Designing a minibinder for a Salibaculum response regulatory domain-containing protein

Target sequence: MFNVFDGPDAKCIILSSRPFVLDSLRDLLEQNEAELVQVTDYTALDRTLRCDPEVNFVIIDLDSFDSVISQFESLSRMRVAHCDRPTILLSEEFETDEFGTHRKMLGDISLRVPVLHASLEIALLQAPVNNLEWRKHLDAVPSAPDLAQSAQHEAIGYMHA

Starting binder sequence: NSSAEAREAFFDSIFQNPKFREEMEQAEEEVKKASKATQLKYLLKAMKAFFKENGLDDFFDED

In silico complex, binder last:
Amino acid sequence: MFNVFDGPDAKCIILSSRPFVLDSLRDLLEQNEAELVQVTDYTALDRTLRCDPEVNFVIIDLDSFDSVISQFESLSRMRVAHCDRPTILLSEEFETDEFGTHRKMLGDISLRVPVLHASLEIALLQAPVNNLEWRKHLDAVPSAPDLAQSAQHEAIGYMHA
Amino acid sequence: NSSAEAREAFFDSIFQNPKFREEMEQAEEEVKKASKATQLKYLLKAMKAFFKENGLDDFFDED
């Protein structure tokens, strides 16, 4: 097992109301000398992120809520307001772990529950990289007309087939 | 405006838009029995369609 946080102390916050998810993540993160703090709603999440710049990662247990609609707005607002905090989405309902950026507005990584140790290690390394792409995307939003134009970068569109 | 204020105002205007809210509710109604992964896919697709209808289609990548 590699400790991916050889730099400053790591601090993760999780939005979850499900004890077994919390217990398993705490065990995995403690093996990597990372602290885990829990909140159970987006209001508490926002407050904690505003007050604690040392939080390096946000973890969202999507299964803490019945509806995706009610979470979608709150999660999107969090991603804009706290765009510099790499975010990992969790759900038992994901078919696979996803390490790409196809959900970039909502999160940087998606992991299936139960979370595998190797998947968490990869996520902690990859989420900051994906988060950089999210921040670049947001930095191109000075106004609505510029937003529509700035999202179109020629270097991204190199599909070959 | 600062770029942070512009970003927040832009997203506030989207979430307060009645047509956007109608499209999100319709998307959820269509997939409410599906997995959360499928719900997320359809909600993001609906958001992309809304952006495209309003000349903002460059903001979202293709899924």

All structures and binding effects described here are computed, and none has been measured.

With the starting binder as the baseline, what does F11L/D58S do? The mutant ranks about the same, so the baseline stays. Binder F11, in the first helix, packs against target V80 and M105. Leucine keeps V80 and trades M105 for R77, which suggests that a smaller hydrophobic side chain can serve here. Loop position 58 only grazes target H137, whether as aspartate or serine.

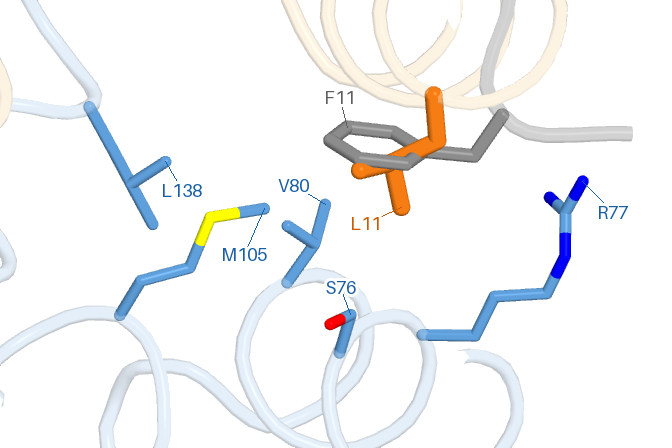
F11L beside target R77, V80 and M105, with the old side chain in gray, the new one in orange and target residues in blue. Throughout, dashed lines are the polar contacts of just the one model drawn; the discussion ignores those that don't recur across predictions.

How does R7I/M24L/D58T/F59S compare? It ranks worse, and the model cannot place it reliably. In the baseline, R7 forms a salt bridge with target D139, M24 in the second helix lies against target F72, and loop residue F59 rests on target H137 and V141. Losing the charge or the aromatic ring could hurt, but the mutations cannot be judged separately.

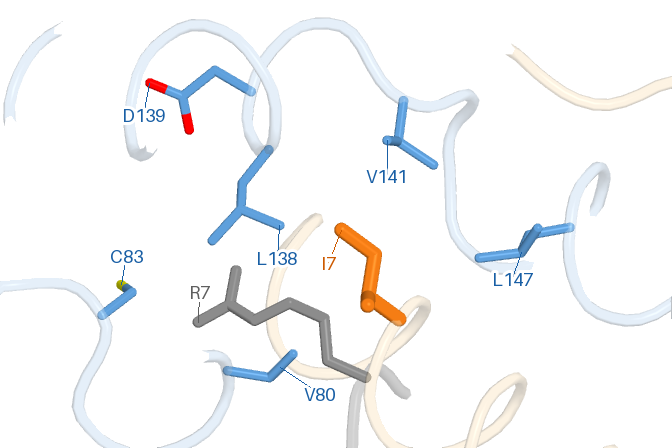
R7I with target L138, D139 and V141.

What happens with F11M/S35H/L56Q/D58A? The predicted effect is strongly negative, and the binding mode becomes uncertain. Of these residues, only F11 has substantial target contacts. Flexible methionine may fill its site less well, or a polar residue at 56 may unsettle the binder itself.

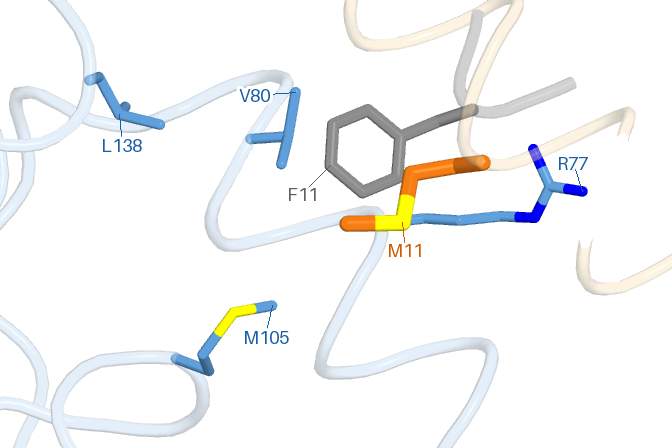
F11M with target V80 and M105.

Does R7Q/D12E change the ranking? Hardly, and the baseline is kept. The binder shifts, and Q7 gives up the salt bridge to target D139 but hydrogen bonds to the backbone of target L138, perhaps in compensation. E12 retains the salt bridge that D12 makes with target R77, as suits a swap between two acids.

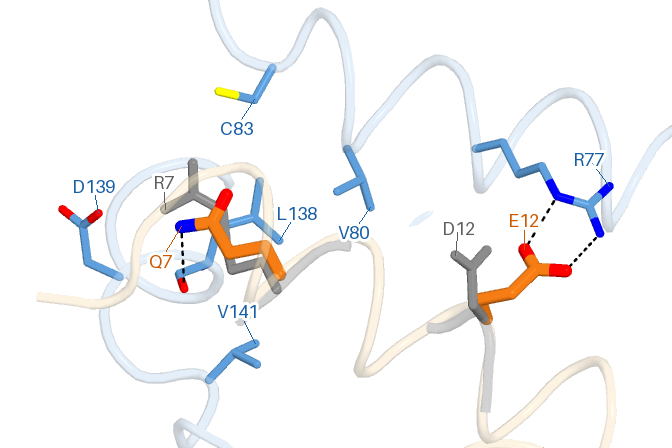
R7Q/D12E with target R77, L138 and D139.

What if two phenylalanines become valines, in F15V/F59V? This is expected to be a weaker binder. F15, in the first helix, spans target E73, S76 and R77, whereas V15 reaches F72 and E73. V59 keeps a backbone hydrogen bond to target H137 but loses V141. The pose also moves, taking binder Q39 and L43 off target V68. Valine may be too short at either site.

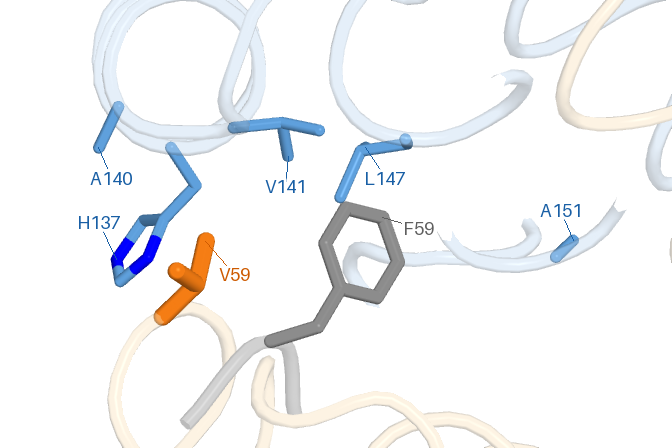
F59V with target H137 and V141.

How does F11V/S35K/Q39L/D58S fare? It ranks far worse, with no dependable placement on the target. D58S was tolerated alongside F11L, so suspicion falls on the other mutations. Valine has less reach than leucine and is less suited to a helix, while Q39L alters a residue lying against target V68. The cause remains open.

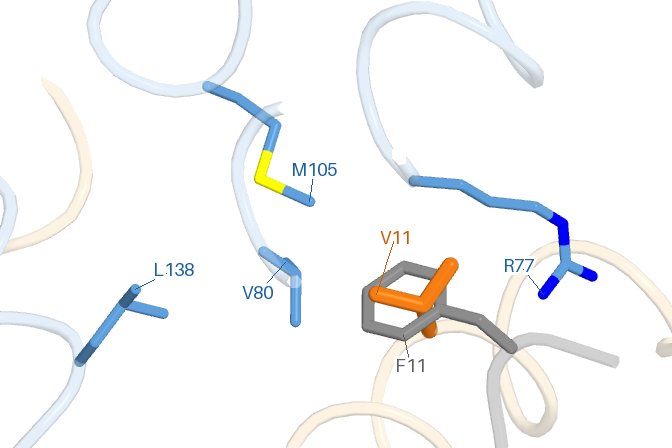
F11V with target V80 and M105.

What is the effect of F15W/D61M? The pair is predicted to boost binding and becomes the baseline. W15 packs against target F72 and E73, and it hydrogen bonds to S76, which a phenylalanine side chain cannot do. In the binder's tail, M61 gives up the salt bridge from D61 to target K104 and finds no lasting replacement. The contacts make tryptophan look responsible, but neither mutation is tested alone.

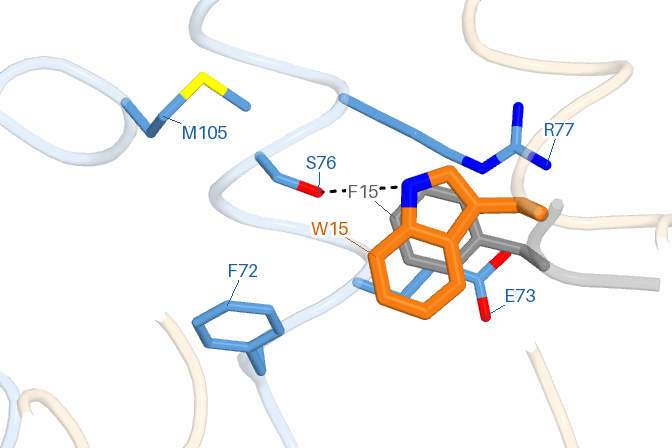
F15W with target F72, E73 and S76.

Where does A6E/E8A/W15F/L43H land? It is far inferior by the score, and its pose is unresolved. Phenylalanine at 15 already worked in the starting binder. A likelier problem is L43H, in the third helix, which puts a polar ring where leucine meets hydrophobic target I69 and F72. E8A also shortens a side chain that touches target A81.

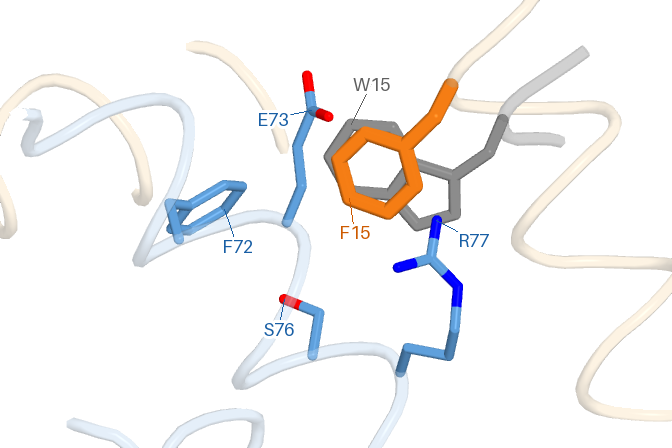
W15F with target F72, E73, S76 and R77.

And S13A/W15F/A37V/K41Y? This mutant ranks better, and all its mutations pass into the baseline. In the third helix, K41 has no regular partner, but Y41 lies against target R103 and L106, where a broad ring suits the nonpolar parts of both side chains. V37 keeps target F94 and adds packing and a backbone hydrogen bond with E93. As the pose shifts, binder K36 gains a salt bridge to target D66 and a hydrogen bond to the F65 backbone, while losing some earlier packing.

A13 makes no stable contact, and F15 covers target F72, E73, S76 and R77. The gain plausibly comes from the third helix, and it shows that a better-ranked design does not need tryptophan at 15.

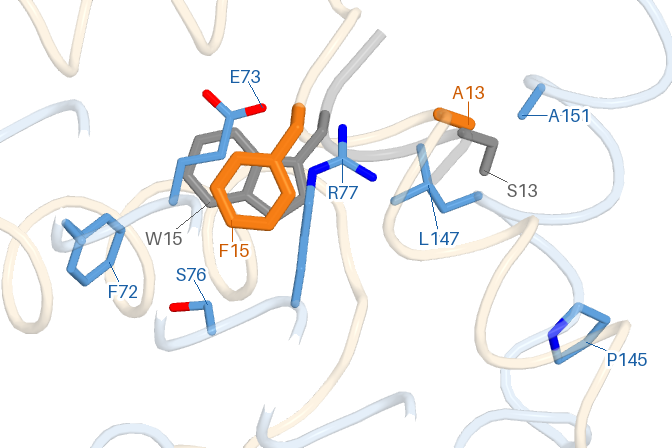
W15F/S13A with target F72, E73, S76, R77 and L147.

Does M24L/L44F make a difference? The score is essentially level, so the baseline stands. L24 holds target F72 but loses I69. In the third helix, F44 keeps target M105 and L106 but loses F72 and R103. Small gains elsewhere, including a backbone hydrogen bond from binder F60 to target H137, may offset these losses.

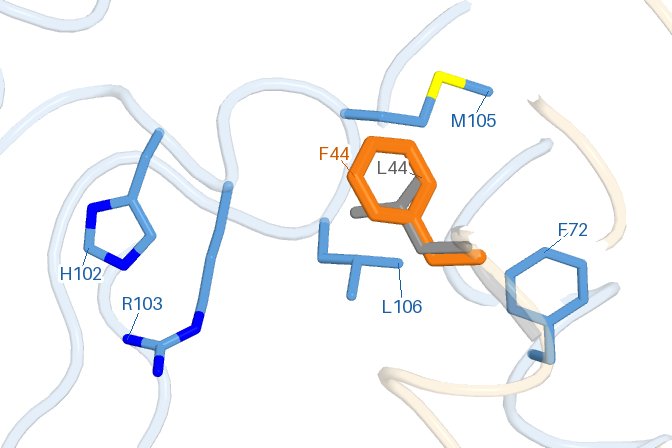
L44F with target F72, R103, M105 and L106.

What about R7Q/L56K? The predicted effect is negative. Baseline R7 pairs with target D139 and lies along L138, V141 and P142, while Q7 touches only V80. Q7 was tolerated with D12E, but there it found a backbone hydrogen bond that is absent here. L56 only brushes target L147, so any cost of lysine might arise within the binder.

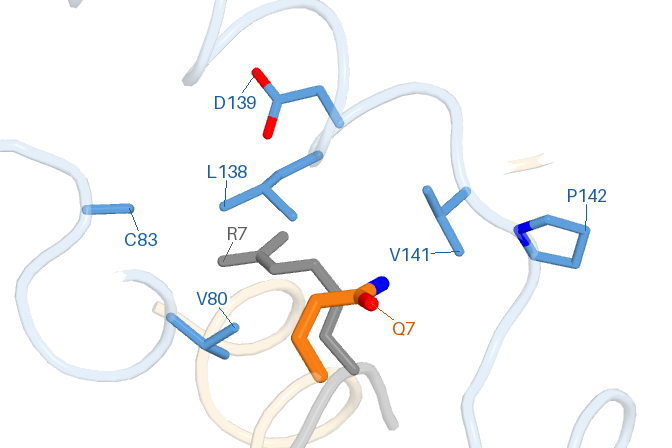
R7Q with target V80, L138, D139 and P142.

What follows from F15R/G55K? Binding is predicted to diminish sharply. R15 hydrogen bonds to target S76, but it loses F72 and brings a positive charge close to target R77, so repulsion is a reasonable explanation. Binder R21 also loses its salt bridge to target E73. Position 55 stays off the target, though replacing a loop glycine could strain the backbone.

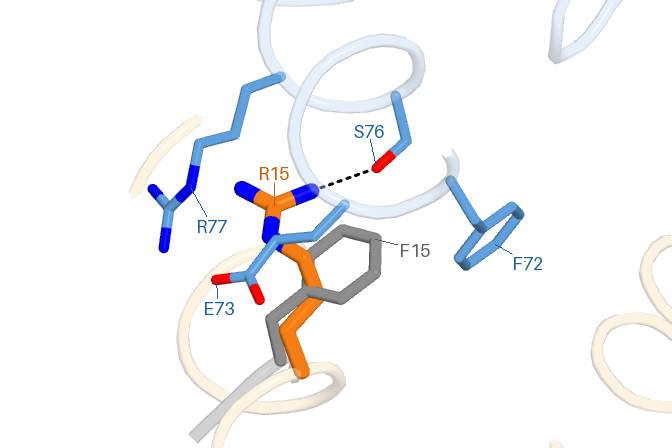
F15R with target F72, S76 and R77.

How does R7H/F10L/F11E/E62N rank? Far worse, and no trustworthy pose emerges. F11E puts a charge where the ring sits among target V80, M105 and V141, which is probably costly. R7H is also likely to forfeit the salt bridge to target D139. With F10 and E62 touching the target too, no single mutation can be blamed.

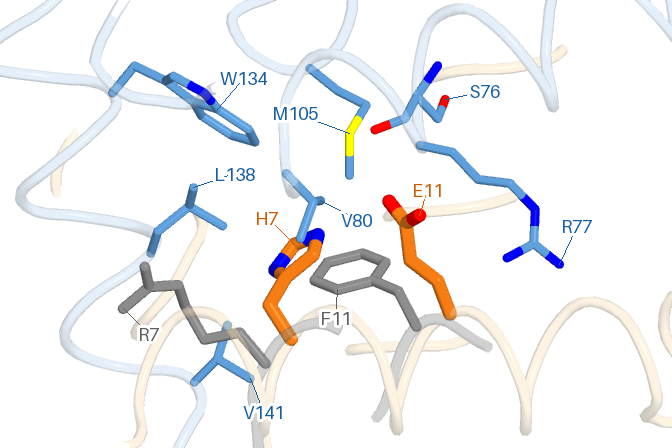
R7H/F11E, laid onto the baseline pose, with target V80, M105, L138 and V141.

What does N1H/S2M do at the binder's N-terminus? It is superior by the score and takes over as the baseline. Neither original residue has a persistent target contact. H1 now packs against target D139 and makes a backbone hydrogen bond to S143, while M2 packs against S143. The pose shifts, and binder D58 meets target P142. Larger side chains appear to extend the interface along this target loop.

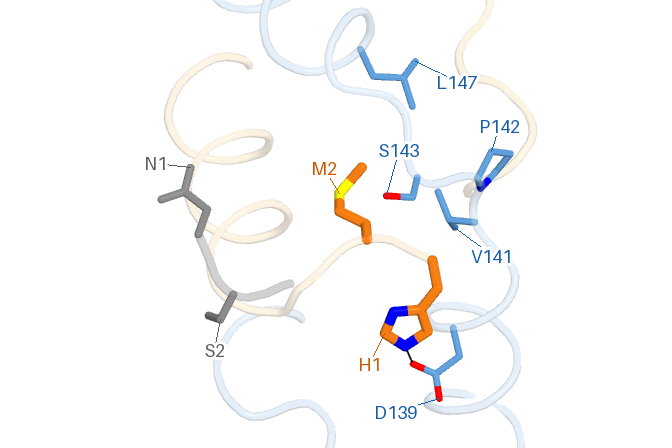
N1H/S2M, with the old binder laid onto the new pose, beside target D139, P142 and S143.

What comes of R7I/D63N? It is expected to be a much weaker binder. I7 touches target V80 but loses L138 and the salt bridge to D139, and binder H1 comes away from target D139 and S143. Since binder D63 only skims target H102 and R103, position 7 is the likelier cause. Isoleucine offers neither arginine's charge nor glutamine's hydrogen bonding.

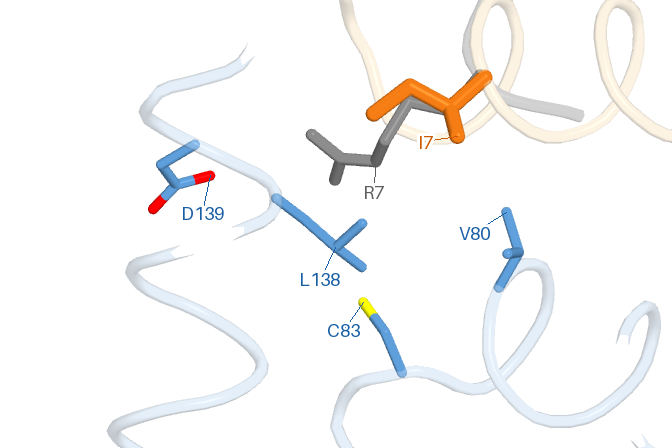
R7I with target V80, L138 and D139.

How does F10L/A13L, in the first helix, perform? It ranks worse. In this baseline F10 has no consistent target partner, and L10 merely grazes target A151. L13 loses alanine's faint contact with target Q152. Binder D58 leaves target P142, but other contacts form, so the interface does not clearly explain the decline.

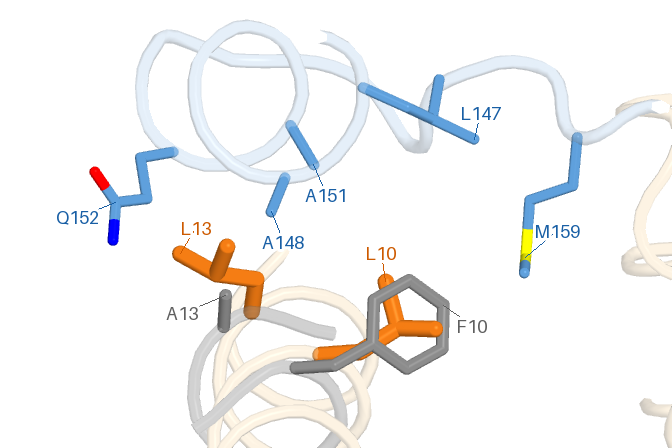
A13L/F10L with target L147, A151 and Q152.

What is the result of P18F/M24W/Y41Q/L43Y? The mutant is far inferior by the score. Q41 loses tyrosine's packing against target R103 and L106, and W24 loses target F72. Y43 keeps F72, reaches L106 and hydrogen bonds to S76, but leaves V68 and I69. Position 18 remains off the target. The pose moves, suggesting that the bulkier rings fit this hydrophobic patch poorly and that the new hydrogen bond cannot make up for the lost packing.

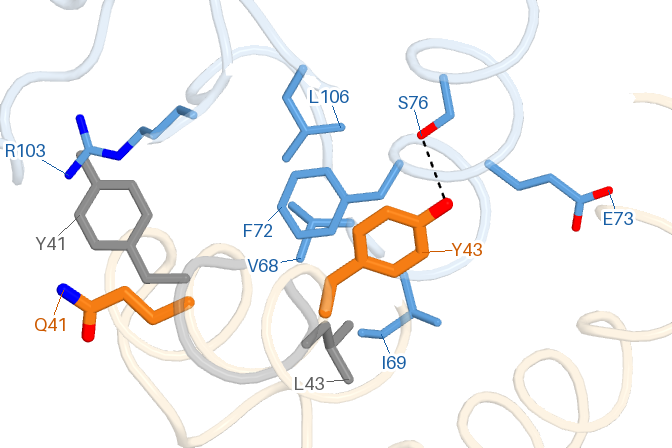
L43Y/Y41Q with target V68, I69, F72, S76, R103 and L106.

How does F10I/E28D/L56F/F60L compare? It is predicted to diminish binding. I10 gains target L147 and A148, D28 keeps target I69, L60 keeps target M105, and F56 makes no lasting contact. Elsewhere, binder H1 loses its hydrogen bond to target S143 and binder F15 leaves target R77. Those indirect losses may outweigh the new packing.

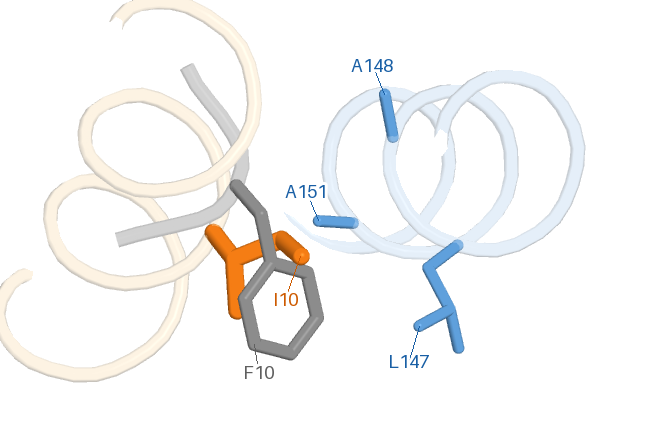
F10I with target L147 and A148.

What does H1N/Q16E do? The predicted effect is about neutral, and the baseline is retained. N1 loses the hydrogen bond to target S143 and only brushes D139 and V141, while position 16 stays clear of the target. Histidine therefore seems dispensable, hinting that M2 matters more in the earlier gain, although a new salt bridge from binder D63 to target K104 could mask a loss.

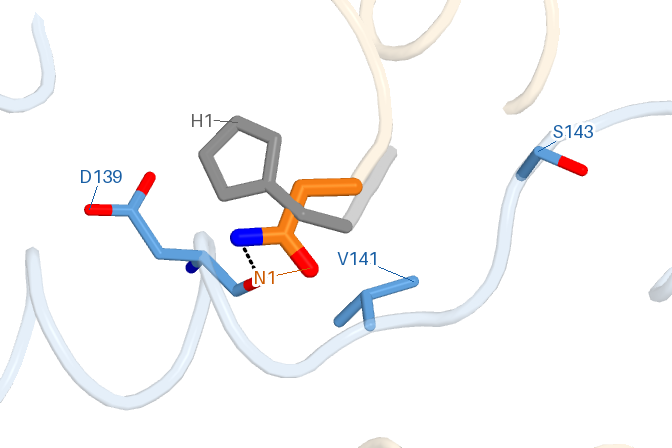
H1N with target D139, V141 and S143.

The best design overall carries N1H/S2M/S13A/A37V/K41Y/D61M. It ranks far better than the starting binder, and its interface is predicted with confidence.

Final binder sequence: HMSAEAREAFFDAIFQNPKFREEMEQAEEEVKKASKVTQLYYLLKAMKAFFKENGLDDFFMED

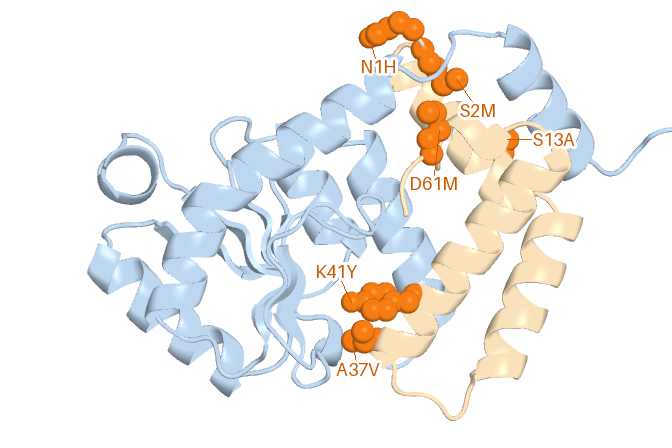
The whole final complex, with the target in pale blue, the binder in pale orange and side chains that differ from the start as orange spheres.

The predictions favor a hydrophobic center, with binder M24, L40, L43, L44 and M47 covering the patch formed by target V68, I69, F72, M105 and L106. Leucine at 24 and phenylalanine at 44 are tolerated together. Beside this center, they favor V37 against target E93 and F94, and an aromatic residue at 41 against target R103 and L106. In the first helix, position 11 suits phenylalanine or leucine against target V80, and position 15 suits phenylalanine or tryptophan near target E73 and S76.

Around the edge, the favored designs use complementary charges: binder R7 with target D139, an acid at binder 12 with target R77, binder R21 with target E73, and binder K36 with target D66. Binder M2 and F59 extend the packing to target S143 and V141.

The predictions argue against isoleucine at 7, a charge at 11, arginine at 15, valine at 11, 15 or 59, and histidine or tyrosine at 43. Each of these appears alongside other mutations, so the individual warnings are inferences.